Nanobody edits against the molybdopterin synthase sulfur carrier subunit

The target is the bacterial molybdopterin synthase sulfur carrier subunit.

Target sequence: MKIYVKYFASIRDIMGTECANLDIEESISVDELWQGLIVGKETPQKVLVAVNYEYVNMNYKLKEGDEVAFFPPVTGG

Starting nanobody, numbered sequentially along the chain: QVQLVESGGGVVQPGRSLRLSCAASGFTFSLYAMGWYRQAPGKQRELVASISSSGKFINYADSVKGRFTISRDNSKNTMYLQMNSLKPEDTAVYYCATNIPDEEEDYYTAHWGQGTQVTVSS

Predicted structure:
């Protein structure tokens, strides 16, 4: 299945790119996707995730053609 | 204590194969994604391949796609990298890596092995 990933704000800096086009053989959660993407990179334990422009929990199961966006955690002032 | 130990490196001619292993201990291997990085002299460390905790998500650098295969055996706490059709540009120190949550900070901390040298000489 085809998955489209976008990184925003400080996540973009950590990942070194704005986006990635991925092929995934089986449906997995956003959490498992994220864990695989961050190997070797120091990243916040909590990130915000949106799929197709709607915020979702990390337990969301990916579907064909999903656009997944990762954002840094909200920091209160 | 997290420990990652790479093995299987060596000196080979172009077109040959090597298989790297990463033995992991000090954490619950099956819960975390693993990856292979490499660093050539004078260059920054770069991702070669990563594999999710279940093995269902695998990502390769474009330069190795179709030639390298990452795998893991959660029963043996070991990750592997099969490197076929090796080229001189694959010469580097290869490191295994994982990200473990830091309980005192809100970050995943990257843990690295000591590295194993792969040299492909014509």
């Amino acid at each position: 299945m085809k998955i489209y990933v976008k990184y925003f704000a400080s996540i973009r800096d950590i990942m070194g790119t704005e986006c990635a086009n991925l092929d995934i053989e089986e449906s997995i959660s956003v959490d498992e996707l994220w864990q695989g993407l961050i190997v070797g990179k120091e990243t916040p334990q909590k990130v915000l995730v949106a799929v197709n422009y709607e915020y979702v929990n990390m337990n969301y199961k990916l579907k064909e053609g999903d656009e997944v966006a990762f954002f840094p955690p909200v920091t209160g002032g | 204590q997290v420990q990652l130990v790479e093995s299987g490196g060596g000196v080979v001619q172009p077109g040959r194969s090597l298989r790297l292993s990463c033995a992991a201990s000090g954490f619950t291997f099956s819960l975390y994604a693993m990856g292979w990085y490499r660093q050539a002299p004078g260059k920054q460390r770069e991702l070669v391949a990563s594999i999710s905790s279940s093995g269902k998500f695998i990502n390769y650098a474009d330069s190795v796609k179709g030639r390298f295969t990452i795998s893991r055996d959660n029963s043996k706490n070991t990750m592997y990298l099969q490197m076929n059709s090796l080229k001189p540009e694959d010469t580097a120190v290869y490191y295994c890596a994982t990200n473990i949550p830091d309980e005192e900070e809100d970050y995943y901390t990257a843990h690295w092995g000591q590295g194993t040298q792969v040299t492909v000489s014509s």

All structures and binding outcomes described here are computed predictions rather than measurements.

Step 1, F57V in CDR2, ranks far worse than the starting design, which remains the parent. The binder's Phe57 lies against a hydrophobic patch formed by target residues Leu22, Ile24, Ile28, Leu33, Gly36 and Leu37. Valine is also nonpolar but reaches only Ile24 and Ile28, so the drop probably comes from leaving much of the patch uncovered.

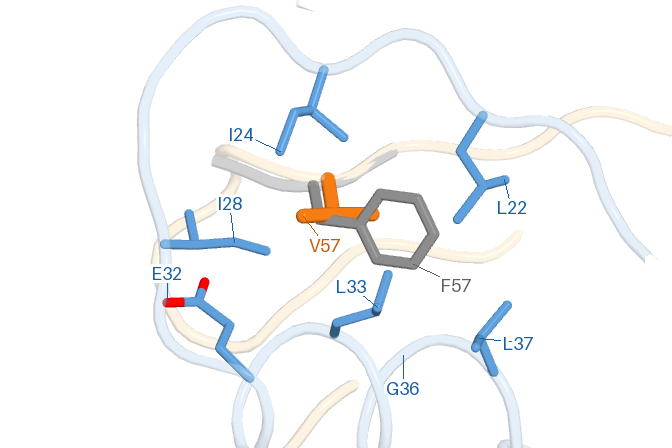
F57V, with the old side chain in gray, the new one in orange and target residues in blue, including Leu22, Ile24, Ile28, Leu33 and Leu37. Dashes in these pictures mark polar contacts in a single prediction; only those that persist from model to model count as bonds in the text.

Step 2, Y108W in CDR3, is predicted to boost binding. Like the tyrosine, tryptophan rests against the target's Gln35, Ile38 and Gln45 and makes a main-chain hydrogen bond with Thr43. The tyrosine's hydrogen bond to Gln35 is lost, which suggests that a broader ring is worth more here than that polar contact. The Trp108 variant becomes the parent.

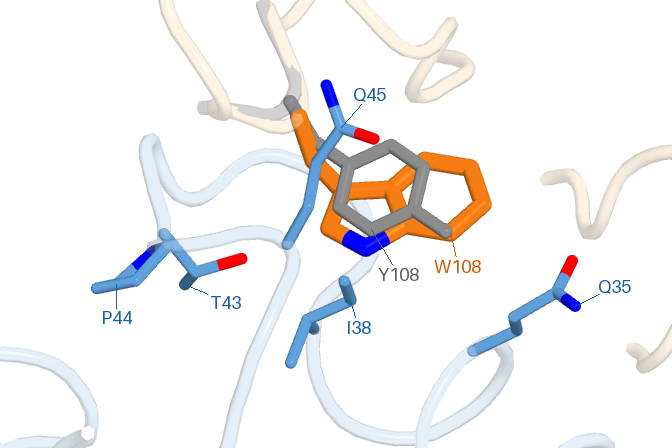
Y108W beside target residues Gln35, Ile38, Thr43 and Gln45.

With F57H in step 3, the design ranks far lower than the parent. Histidine still meets the target's Ile24, Ile28 and Leu33 but loses Leu22, Gly36 and Leu37, and the binder's Ser50 loses its hydrogen bond to the Gly36 backbone. A smaller, more polar ring appears to be a poor match for this greasy surface.

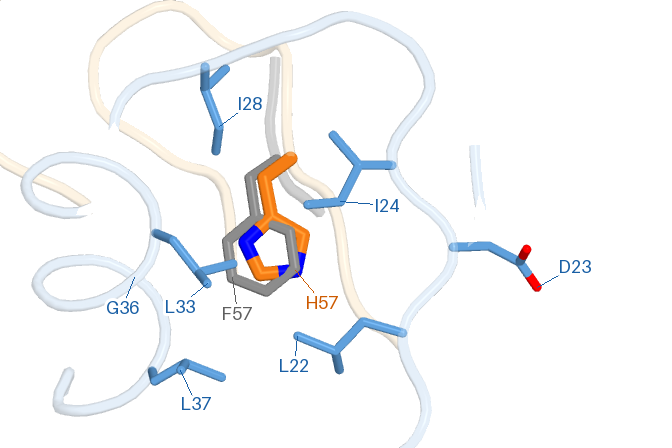
F57H with target residues Leu22, Ile24, Ile28, Leu33, Gly36 and Leu37.

Step 4 makes A97G at the base of CDR3 and is expected to reduce affinity sharply. Alanine only grazes the target's Val39 and Gly40, and glycine has no lasting contact. The binder's Ser50 loses its bond to target Gly36, while framework Tyr37 gains one to the backbone of target Gly40. These shifts hardly explain so large a drop, though glycine may loosen the footing of the loop.

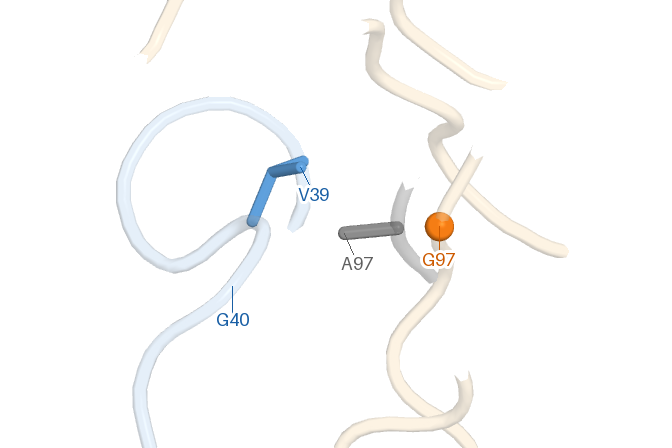
A97G near target residues Val39 and Gly40.

Step 5, Y107H in CDR3, ranks about level with the parent and is not kept. Tyrosine lies on the target's Thr43 and Pro44, with its backbone hydrogen-bonded to Gln45. Histidine exchanges these contacts for a hydrogen bond to target Glu42, and the gain and losses seem to cancel.

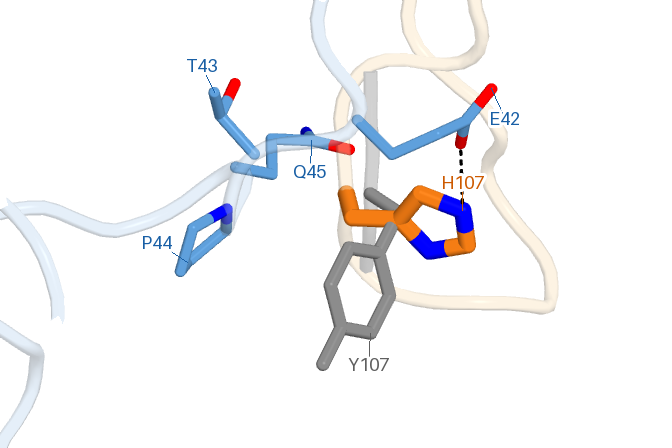
Y107H alongside target residues Glu42, Thr43, Pro44 and Gln45.

In step 6, Y32F in CDR1 leaves predicted binding essentially unchanged, and the parent stays. Either ring only brushes the target's Gln35, so the tyrosine hydroxyl appears to add little at the interface.

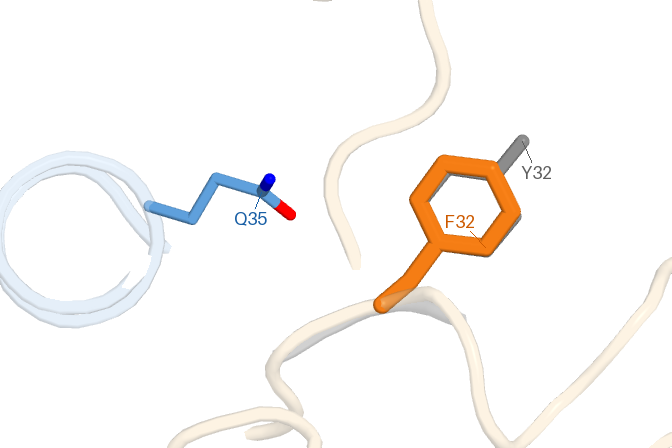
Y32F near target residue Gln35.

Step 7, A33G in the same loop, underperforms in silico. The alanine methyl sits against the target's Gln35, whereas glycine makes only glancing contact with Gln35 and Val39. Losing that small piece of packing, perhaps along with some backbone stiffness, is the likely cost.

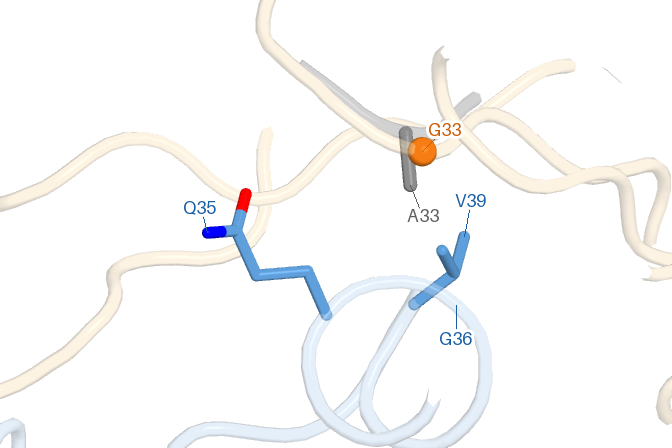
A33G with target residues Gln35, Gly36 and Val39.

P101L, the CDR3 edit of step 8, ranks about the same as the parent and is set aside. Leucine settles against the target's Gln45, which proline only skims. However, the binder's Asp102 and Tyr107 lose their backbone hydrogen bonds to Gln45, and its Trp108 no longer leans on that residue. The new contact seems only to replace existing ones.

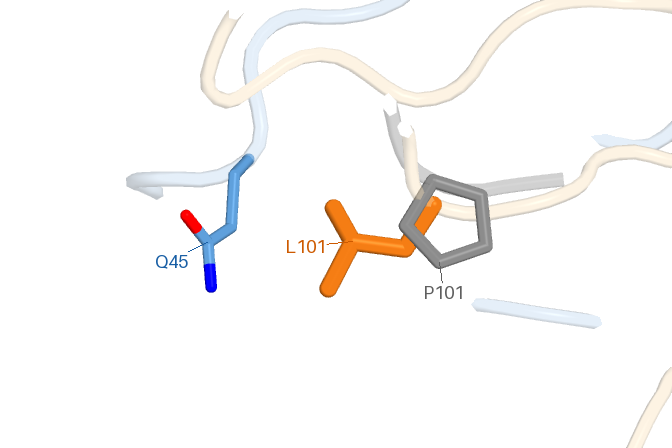
P101L next to target residue Gln45.

Step 9 combines F57S+N99W and ranks far worse. In the parent, Phe57 covers the hydrophobic patch, while Asn99 in CDR3 touches the target's Val39 and hydrogen-bonds to the backbone of Ile38, Gly40 and Lys41. The variant cannot be placed reliably on the target, so its contacts are unknown. Either removing the ring at 57 or adding bulk at 99 could be responsible.

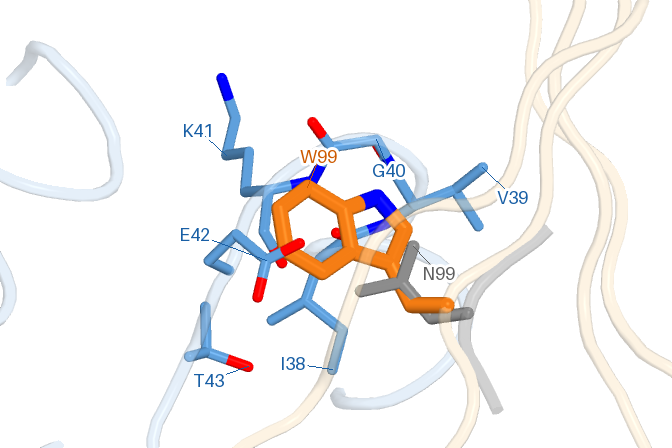
N99W in the variant laid onto the parent's pose, with target residues Ile38 through Thr43.

Step 10, F57W, is predicted to diminish binding. Tryptophan reaches the same target residues as phenylalanine, but the hydrogen bond from the binder's Ser50 to target Gly36 disappears. Covering the patch is apparently not enough, and the larger ring may force its neighbors into a poorer fit.

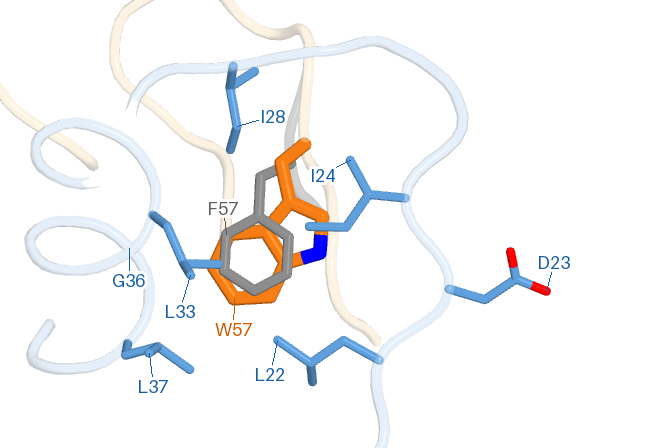
F57W against target residues Leu22, Ile24, Ile28, Leu33, Gly36 and Leu37.

In step 11, N99M ranks lower than the parent. Methionine lies along the target's Ile38 through Lys41 but makes none of asparagine's hydrogen bonds to that backbone. Packing is also lost between binder Tyr37 and target Val39, and between binder Ala110 and target Gly40. This stretch of main chain seems to prefer a compact polar partner.

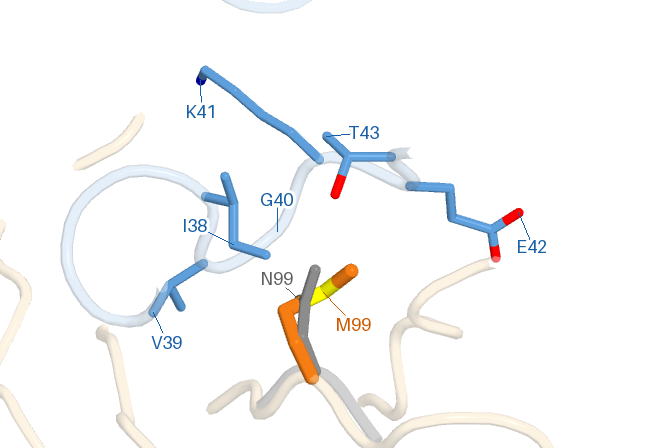
N99M beside target residues Ile38, Val39, Gly40 and Lys41.

Step 12, L31Q in CDR1, makes no real difference to the ranking and is not carried forward. Both side chains have only marginal contact with the target's Gln35, which probably explains why a switch from nonpolar to polar is tolerated.

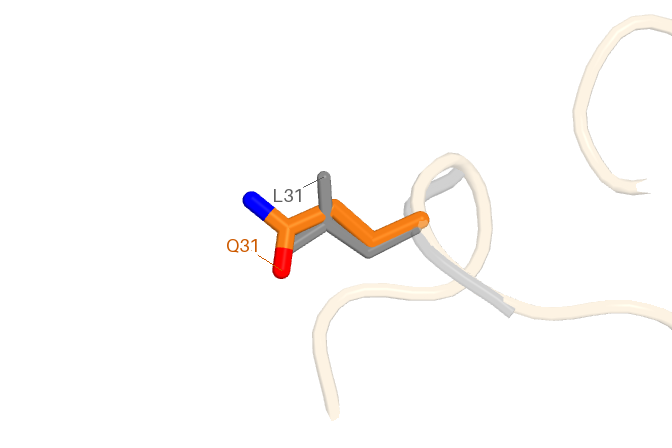
L31Q, with no target residue close enough to be drawn.

Step 13, Y107I, outperforms the parent in silico. Isoleucine keeps the packing against the target's Thr43 and the backbone hydrogen bond to Gln45, while giving up Pro44. No new contact explains the gain. One possibility is that a beta-branched residue favors the extended backbone with which CDR3 runs beside the target strand. The new parent carries Y107I+Y108W.

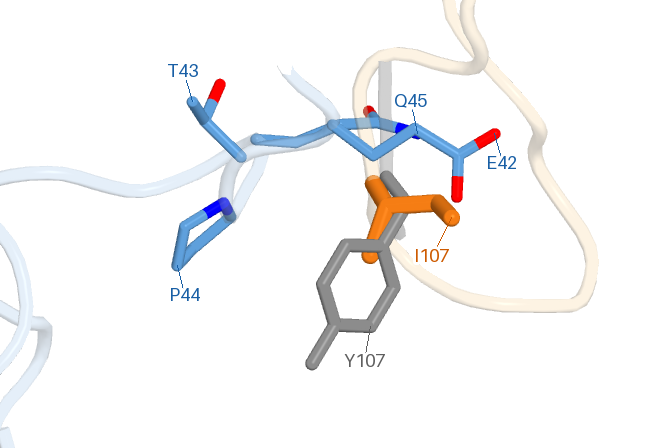
Y107I alongside target residues Glu42, Thr43, Pro44 and Gln45.

In step 14, N99R is predicted to diminish binding greatly. Of asparagine's contacts, arginine retains only a hydrogen bond to the backbone of target Lys41. The binder's Tyr37 shifts its hydrogen bond from target Val39 to Gly40, and binder Ser50 and Asp102 lose theirs to target Gly36 and Gln45, respectively. The long, charged side chain probably fits badly enough to disturb the wider interface.

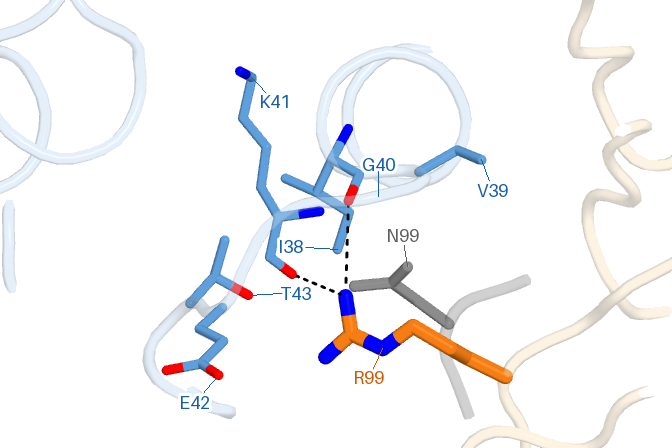
N99R with target residues Ile38 through Thr43.

Step 15, S50F in CDR2, performs on a par with the parent in silico, so serine stays. Phenylalanine gives up the hydrogen bond to the target's Gly36 but extends the packing from Val39 to Gly36 and Leu37. Nonpolar contact can apparently stand in for this bond, a reason not to blame earlier drops on its loss alone.

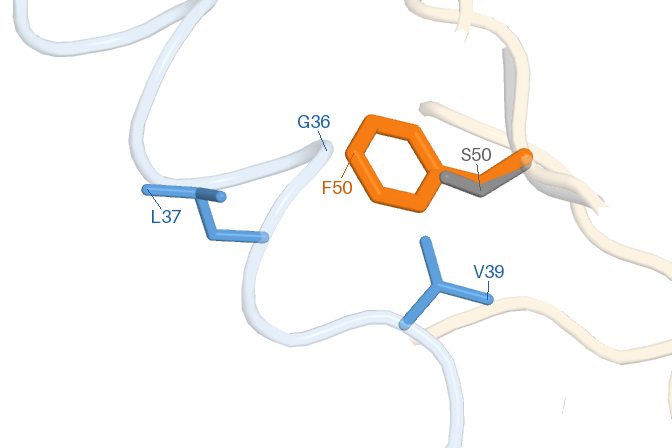
S50F against target residues Gly36, Leu37 and Val39.

With F57I, step 16 ranks far lower. Isoleucine contacts the target's Ile24, Ile28 and Leu33 but misses Leu22, Gly36 and Leu37, and the binder's Ser50 loses its hold on target Gly36 and Val39. As with valine, hydrophobicity does not seem to compensate for the reach and flat shape of the phenyl ring.

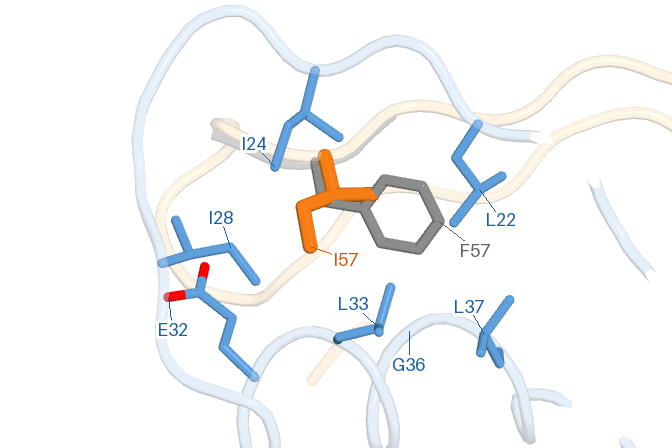
F57I with target residues Leu22, Ile24, Ile28, Leu33, Gly36 and Leu37.

Step 17, S52F+D106A, is expected to reduce affinity substantially. In CDR2, Phe52 lies against the target's Glu32 and Gln35 but lacks serine's hydrogen bond to Glu32. The binder's Ser54 also loses its bonds to that glutamate, and binder Ala33 comes away from target Gln35. In CDR3, Ala106 preserves aspartate's main-chain bond with target Gln45. The contacts point to the loss of polar partners around Glu32, although neither edit is tested alone.

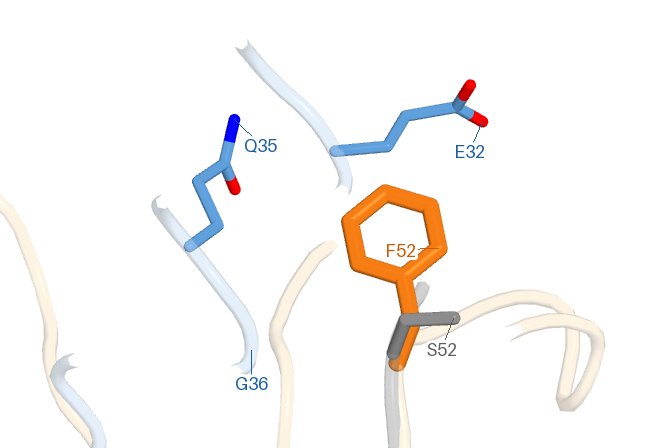
S52F near target residues Glu32, Gln35 and Gly36.

Step 18, E103D+T109R in CDR3, ranks higher and becomes the parent. Both original residues sit at the fringe of the interface. Asp103 now hydrogen-bonds to the target's Gln45, Arg109 forms a salt bridge with target Glu42, and the binder's Ala110 gains contact with that glutamate. In exchange, binder Asn99 loses its bond to target Ile38, and binder Ile107 its bond to Gln45. The new charge pair is a plausible contributor, but the credit cannot be divided between the edits.

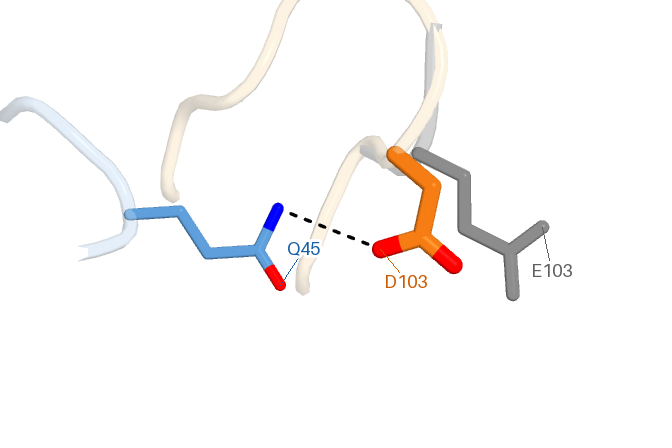
E103D next to target residue Gln45.

The best design overall carries E103D+Y107I+Y108W+T109R. It ranks far better than the start, and its interface is predicted with confidence.

Final sequence: QVQLVESGGGVVQPGRSLRLSCAASGFTFSLYAMGWYRQAPGKQRELVASISSSGKFINYADSVKGRFTISRDNSKNTMYLQMNSLKPEDTAVYYCATNIPDDEEDIWRAHWGQGTQVTVSS

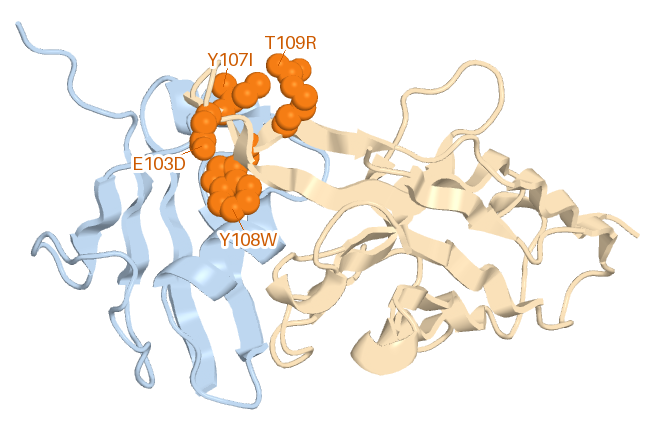
The final complex, with the target in pale blue, the binder in pale orange and the side chains that differ from the start as orange spheres.

The predictions favor a binder that covers the target's hydrophobic patch around Ile24, Ile28 and Leu33 with phenylalanine at position 57, and meets the target backbone at Gly40 and Lys41 with asparagine at 99. Small hydroxyl side chains at binder positions 52 and 54 appear to suit target Glu32. The predicted gains lie where CDR3 follows the target from Glu42 to Gln45, with tryptophan at 108, isoleucine at 107, and Asp103 together with Arg109. Binder positions 31, 32, 50 and 101 tolerate the substitutions tried, without benefit.

On the binder, the predictions argue against smaller, more polar or bulkier replacements for Phe57, long side chains at 99, and glycine in place of Ala33 or Ala97. Less certainly, they also disfavor a large ring at 52.